# Designing an antibody Fv against a CBS domain protein

Our target is a CBS domain protein from Nitrosopumilaceae, possibly one domain of a longer chain. The site we are looking at spans helices, strands and loops, and mixes charged side chains with hydrophobic ones.

Here is the target: MSDSEKTKISINNFMTRNIKSIQSNTSVKDASKIMYESHIPSLVVQDSEEILGIVTYEDIAVALTIYENKPETEIKEIMSSPIISVKSDASILDAVELMLAKKIHELPVIDDGKIKGIISSTDLIVLLSMINEEHLYEVVRGQISK

And here is the starting Fv: VH: QVQLKESGPGLVAPSQSLSITCTVSGFSLKDRGINWVRQPPGKGLEWLGMIITERKKRYNSALKSRLSISKDNSKSQVFLKMNSLHTDDTARYYCARLYNNPMKYWGQGTTLTVSS VL: DIQMTQSPASLSASVGETVTITCRASGNIFGYLAWYQQKQGKSPQLLVYYGDNLADGVPSRFSGSGSGTQYSLKINSLQPEDFGSYYCQHYFSEFWTFGGGTKLEIK

Folding the sequences together gives this model.
């Protein structure tokens, strides 16, 4: 089956929609507590309606260990910025390629300046690992007929 | 209201150094990054670099050895410094605010002439 | 560094015409492309960001499109205020670059 015969599958149906945001002046300590207690690997950093960045466990680990920032350091000093994101209609392949190009594992999903969700490399790898050519074809056919 | 305003020396001799100041209002520099862009007379736009925090700076690779960007959050000012000026550095210099969108808010620009 | 090739360098058109300006990136920029308008003697103004998002206050006759390495700005029903210079700019990689610009002149 040629590449031109395959249909794109968008990330809209696979992203995590229950996201948590923090303000840019949130301390590293408080951000870590939110991530730990909520069992989430990343937080969106947002002041009012303006999305500023994303913070991950890696950002925090590098900040506290390599740069020796104090736990009281504000998250805006250490967060990943400018933000790297995808739109909700992006294909799974586009999301994977972007994660690889930027060496990141979490992508905020943003439409028209509004956060819609987060997609992780783990989510995509699990999904892709469950697909063979026959299953992919059937999934794609179902998405198109909807 | 978000505003940015550049100020600089106007005229500088070759081989000297440049310092241009971007003064901002309507937002905190702690919260937003600032880009520098220049435009030689009759020519296109050239990105010079950006500062988000003192640890997160990026510079145009061709100019990196001559550029330094810094800021003073308490004064709401960002500074562009460039050493070893040539006449080719004659341009209008802009600062612009970084956000999700690349450069939504621009200053009016300030003209630098590098001439003997 | 990712380079931007913008075309055409200049374009003449009449009021009411539809025009298209294109940019090609030397590598995939994943939709991280903006379009700016610059009127004579003025600062650039953002028109489009992230490939196809219209900035606030920009008339709907402007539209962006494209993906990967190929992007376009379309201006429907040109108005007198649309004449000036247009620049694309990618903001994907560590170093940002502008296209060479397109001067849009009245025919």

I call antibody residues heavy or light, and those with no chain name belong to the target. Numbering runs sequentially along each chain. Every structure and binding effect here is inferred by computation rather than observed. Each design is compared with the best so far, the parent sequence, and we begin with an antibody that cannot be reliably placed on the target.

Design 1. With heavy R32→M in CDR-H1, the antibody is predicted to grip the target worse. We trade a positive charge for a flexible hydrophobic chain, but neither version has a trustworthy placement, so contacts cannot tell us why. We keep the starting sequence.

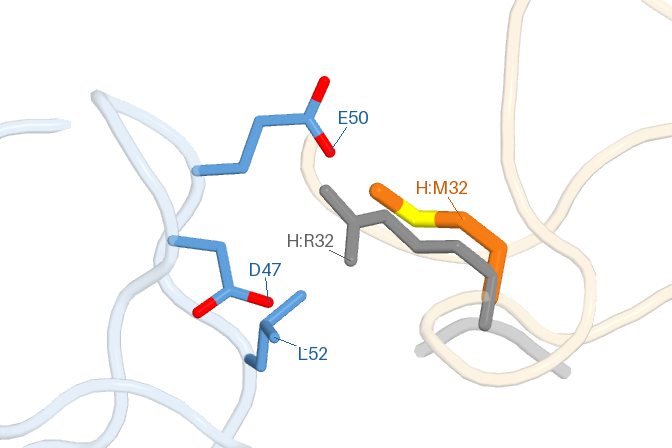
Heavy R32→M near D47, E50 and L52, with the old side chain gray, the new one orange and target residues blue. The close-ups each come from a single predicted structure, whose polar contacts are dashed; only those that persist from model to model count as bonds in the text.

Design 2. For the variant with light Y50→W in CDR-L2 and light F92→S in CDR-L3, predicted binding probably deteriorates. One aromatic grows and another disappears. With the docking still uncertain, we cannot blame either swap, and both are dropped.

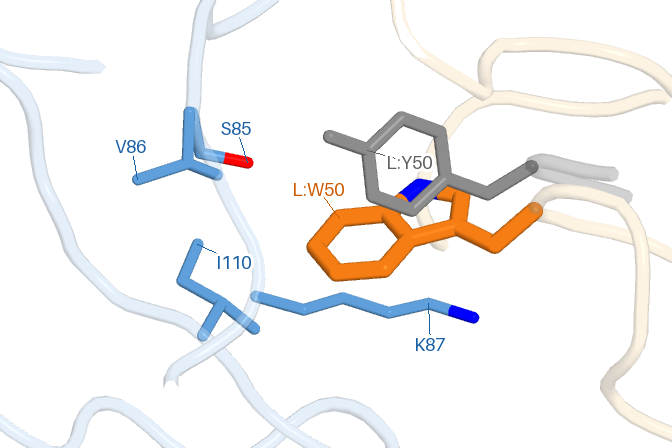
Light Y50→W near target S85, V86, K87 and I110.

Design 3. Taken on its own, light F30→W in CDR-L1 appears to disfavor binding in the model. Tryptophan may be too bulky here, though we have no dependable structure to check. The phenylalanine stays.

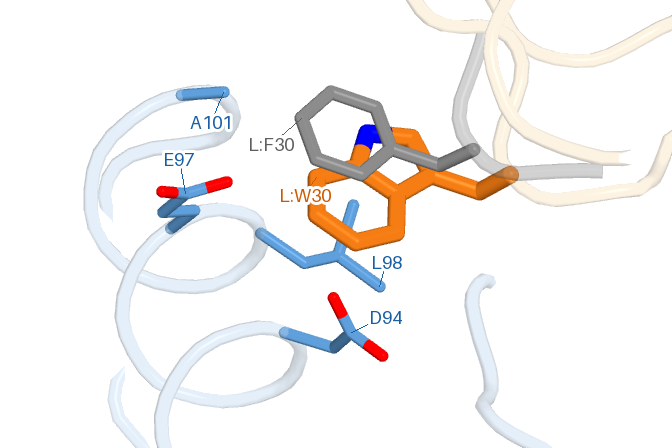
Light F30→W near target D94, E97, L98 and A101.

Design 4. All told, the light Y32→I variant is predicted to bind more strongly. Now we get a credible complex, with this CDR-L1 isoleucine resting against target I84. Pairing two hydrophobic side chains plausibly helps, although we cannot see what the tyrosine does. This becomes the parent sequence.

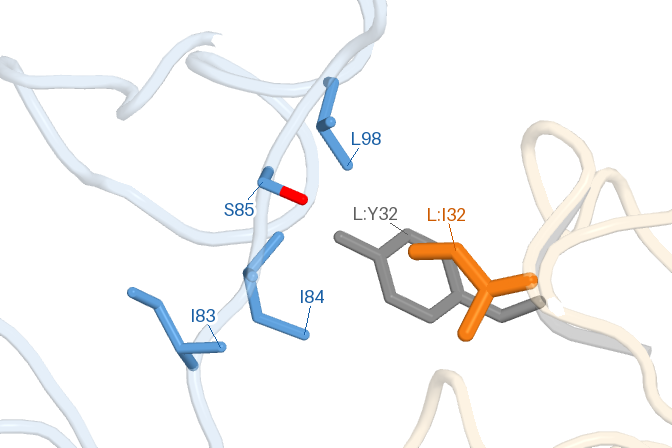
Light Y32→I near target I83, I84, S85 and L98.

Design 5. Following heavy K30→S in CDR-H1, the modelled complex is more stable. The lysine hydrogen-bonds to target K76 through its backbone, while the serine uses its side chain. Removing a positive charge near K76 may also ease repulsion. We keep the swap.

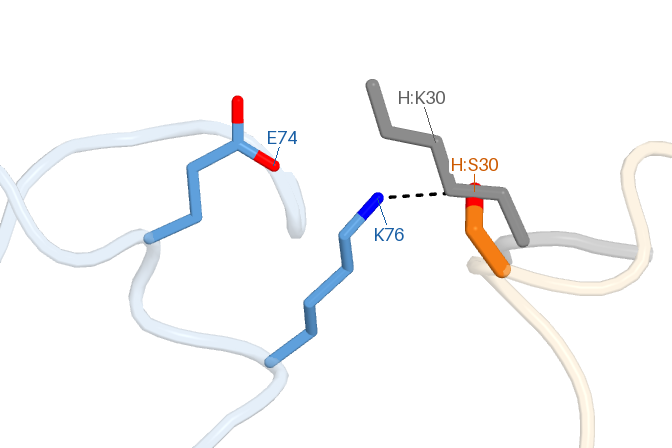
Heavy K30→S near target E74 and K76.

Design 6. The heavy R32→Y variant's affinity is estimated to be far lower than that of the parent sequence. The arginine forms salt bridges with D47 and E50 and lies against E50 and L52. With tyrosine, the antibody no longer docks convincingly, perhaps because a neutral ring cannot replace those charge pairs. Arginine stays.

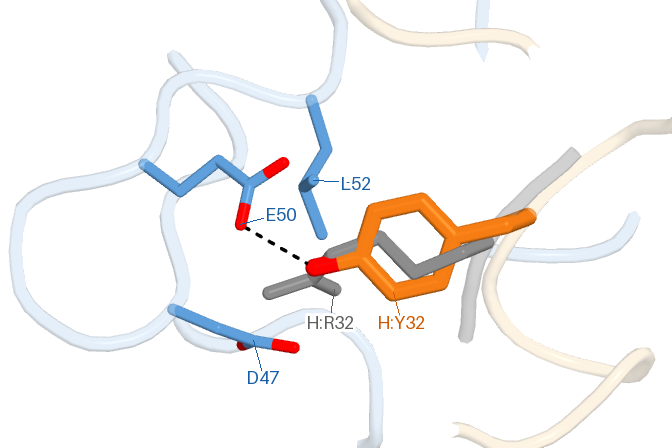
Heavy R32→Y near target D47, E50 and L52.

Design 7. With light Y49→R in the framework, the antibody is expected to grip worse. Both residues only graze D112 and G113, so the new charge finds no salt bridge. Meanwhile, light Y50 loses its hydrogen bond to the S85 backbone, and light N53 loses its bond to K87. The tyrosine may position those neighbors, and we retain it.

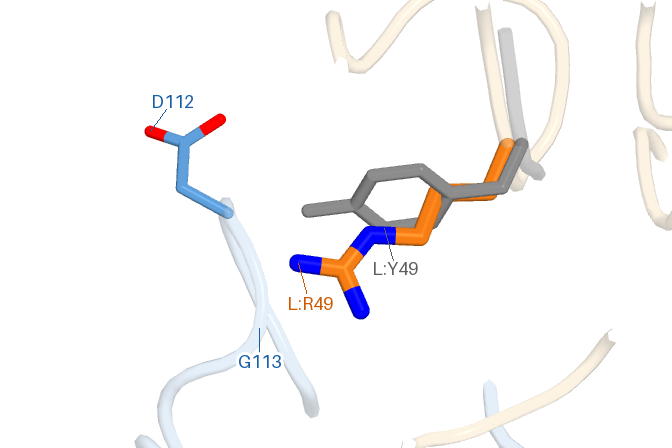
Light Y49→R near target D112 and G113.

Design 8. For the heavy D31→S variant in CDR-H1, predicted binding probably improves. The aspartate forms a salt bridge with K76 but sits close to negatively charged D47. Serine hydrogen-bonds to S24 and leans on K76, so relief from repulsion may outweigh the lost bridge. Heavy R32 lets go of D47 and L52, but heavy T53 gains a hydrogen bond to E77, heavy K56 settles against E77, and heavy R58 bonds to the S81 backbone. We carry this forward.

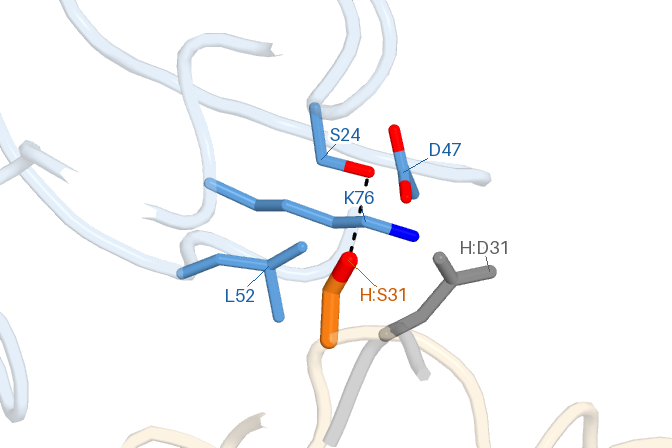
Heavy D31→S near target S24, D47, L52 and K76.

Design 9. Taken on its own, light S93→D in CDR-L3 appears binding-neutral in the model. You might expect aspartate to pair with K102, but like the serine it only brushes that lysine. The parent sequence stands.

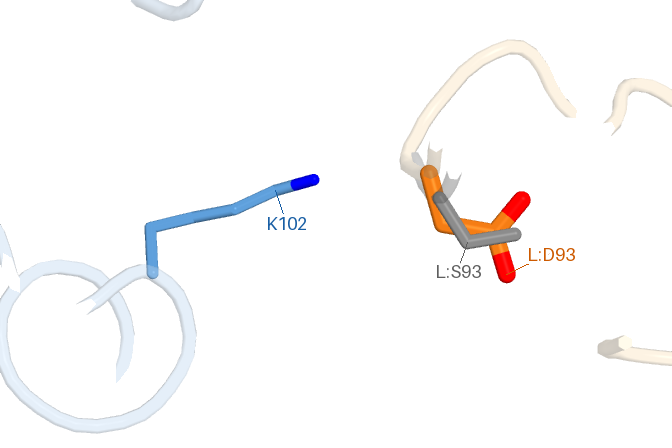
Light S93→D near target K102.

Design 10. All told, the variant with heavy R32→Y and, in CDR-H2, heavy K56→R is predicted to bind about the same. The tyrosine lies against E50 and L52 but gives up the E50 salt bridge, while heavy S30 and heavy S31 lose side-chain hydrogen bonds. Heavy R56 keeps the lysine's contact with E77 and bond to the M79 backbone, adding bonds to the K76 and S81 backbones. Gains may offset losses, though the parent sequence has also changed since we last tried this tyrosine. We keep neither swap.

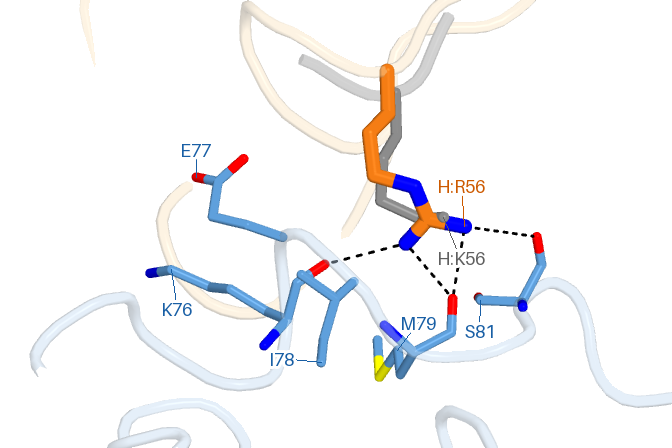
Heavy K56→R near target K76, E77, M79 and S81.

Design 11. Following light Y91→I in CDR-L3, the computed complex is about equally stable. Either side chain scarcely reaches I84. Heavy R32 regains its D47 salt bridge, while heavy R58 and light N53 lose hydrogen bonds, possibly an even trade. The tyrosine stays.

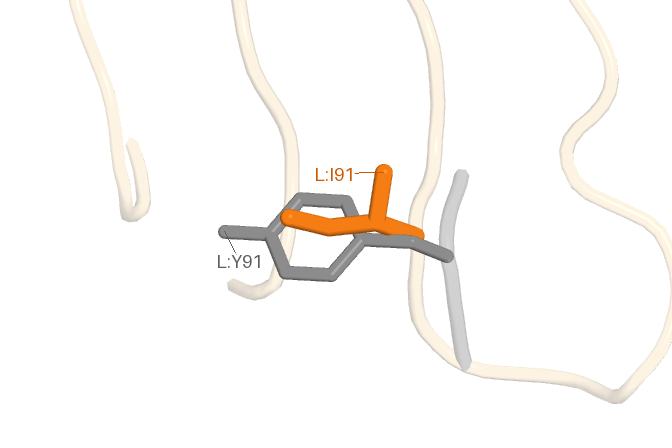
Light Y91→I, with no target residue close enough to draw.

Design 12. With heavy T53→A in CDR-H2 and light I32→H, affinity is estimated to be far higher than that of the parent sequence. The histidine still lies against I84 and adds a hydrogen bond to the S85 backbone. The alanine still touches E77, but gives up threonine's hydrogen bond there and its K76 contact. Elsewhere, light F92 meets I84 and heavy R32 recovers D47, although heavy S31, heavy K56 and light Y50 shed contacts. Histidine's mix of packing and polarity is a tempting explanation, but neither swap is tested alone. Both go forward.

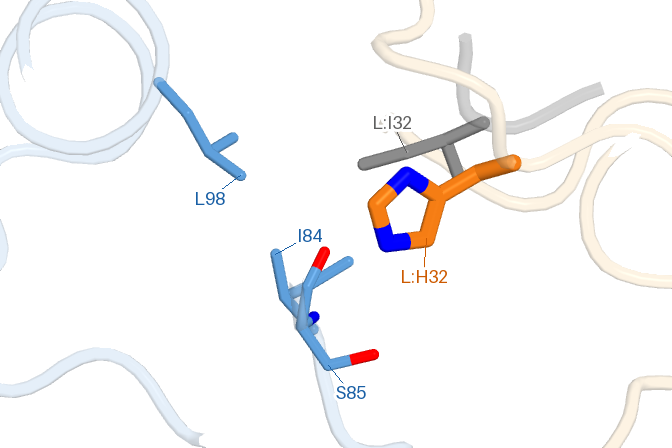
Light I32→H near target I84, S85 and L98.

Design 13. With light F30→I, the antibody is predicted to grip far worse. The phenylalanine rests on helical residues E97 and L98. Isoleucine touches these and D94 too, and light N28 gains a hydrogen bond to E97, yet light F92 comes away from I84. The contacts hardly explain so large a drop; perhaps a flat ring fits the helix better than a branched chain. We keep phenylalanine.

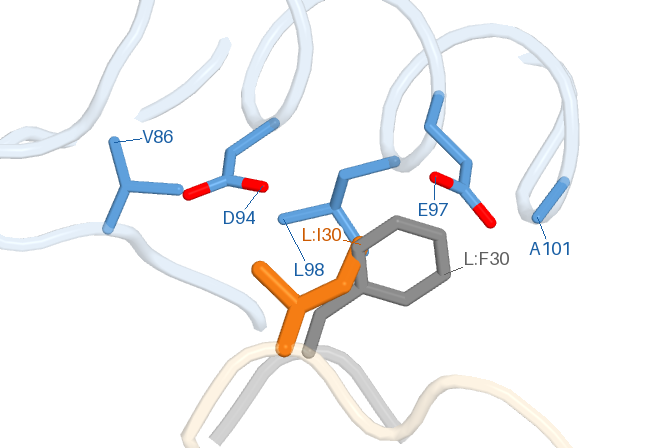
Light F30→I near target D94, E97, L98 and A101.

Design 14. For the variant with heavy R55→H in CDR-H2 and light F30→H, modelled binding probably deteriorates. Heavy R55 skims Y67 and N69, and its replacement only skims E77. Light H30 keeps the contacts with E97 and L98, though a polar ring may suit leucine less well. Either swap could be responsible, and both are dropped.

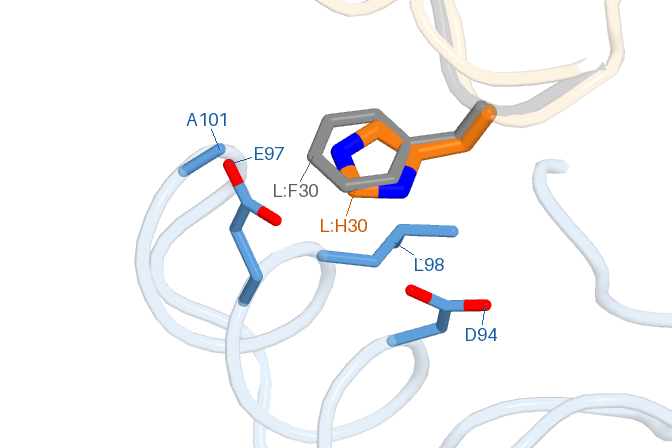
Light F30→H near target D94, E97, L98 and A101.

Design 15. Taken together, heavy A53→T and, in CDR-H3, heavy Y99→T appear to favor binding in the model. Where alanine only touches E77, the restored threonine also hydrogen-bonds to it and meets K76. Heavy T99 largely gives up the tyrosine's contact with E50. Heavy R55 gains a salt bridge with E77 and heavy R32 a bond to the D47 backbone, while heavy S30 loses its side-chain bond to K76. The smaller CDR-H3 residue may let the loops resettle, but we cannot divide the credit. We keep both.

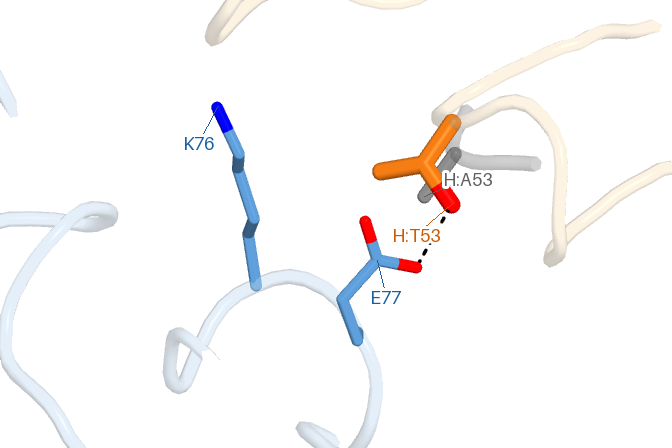
Heavy A53→T near target K76 and E77.

That makes design 15 our best, with predicted binding far better than at the start. It carries heavy K30→S, heavy D31→S, heavy Y99→T and light Y32→H.

Here is its sequence: VH: QVQLKESGPGLVAPSQSLSITCTVSGFSLSSRGINWVRQPPGKGLEWLGMIITERKKRYNSALKSRLSISKDNSKSQVFLKMNSLHTDDTARYYCARLTNNPMKYWGQGTTLTVSS VL: DIQMTQSPASLSASVGETVTITCRASGNIFGHLAWYQQKQGKSPQLLVYYGDNLADGVPSRFSGSGSGTQYSLKINSLQPEDFGSYYCQHYFSEFWTFGGGTKLEIK

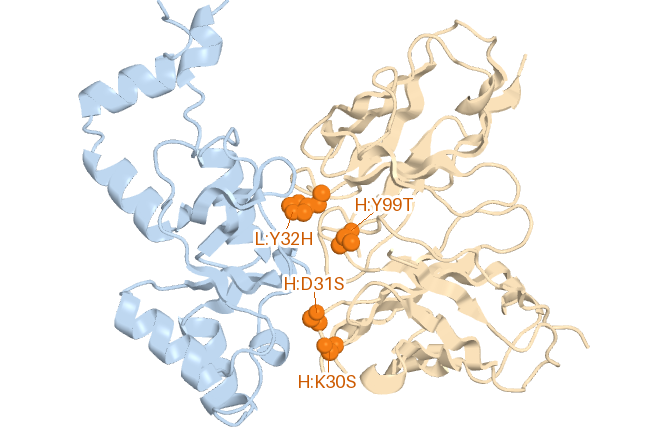
The final complex, with the target pale blue, the antibody pale orange and side chains that differ from the start as orange spheres.

So what does this target want? In the heavy chain, the predictions favor positive charges facing its acids: heavy R32 at D47 and E50, heavy R97 at E50, and heavy R55 at E77. They favor small, neutral, polar residues at heavy 30 and 31, near the opposite charges of K76 and D47. Heavy T53 hydrogen-bonds to E77, and heavy K56 and heavy R58 to the target's backbone. Hydrophobic heavy M50, heavy I52, heavy L98 and light W96 gather around P82, although no swap tests them.

In the light chain, the predictions favor phenylalanines at light 30 and 92 against L98, and a residue at light 32 that can both lie against I84 and bond to the S85 backbone. Light Y50, light D52 and light N53 meet K87 with a ring, an acid and a hydrogen bond. The predictions argue against isoleucine or tryptophan at light 30, arginine at light 49, and removing the charge at heavy 32 as a lone swap.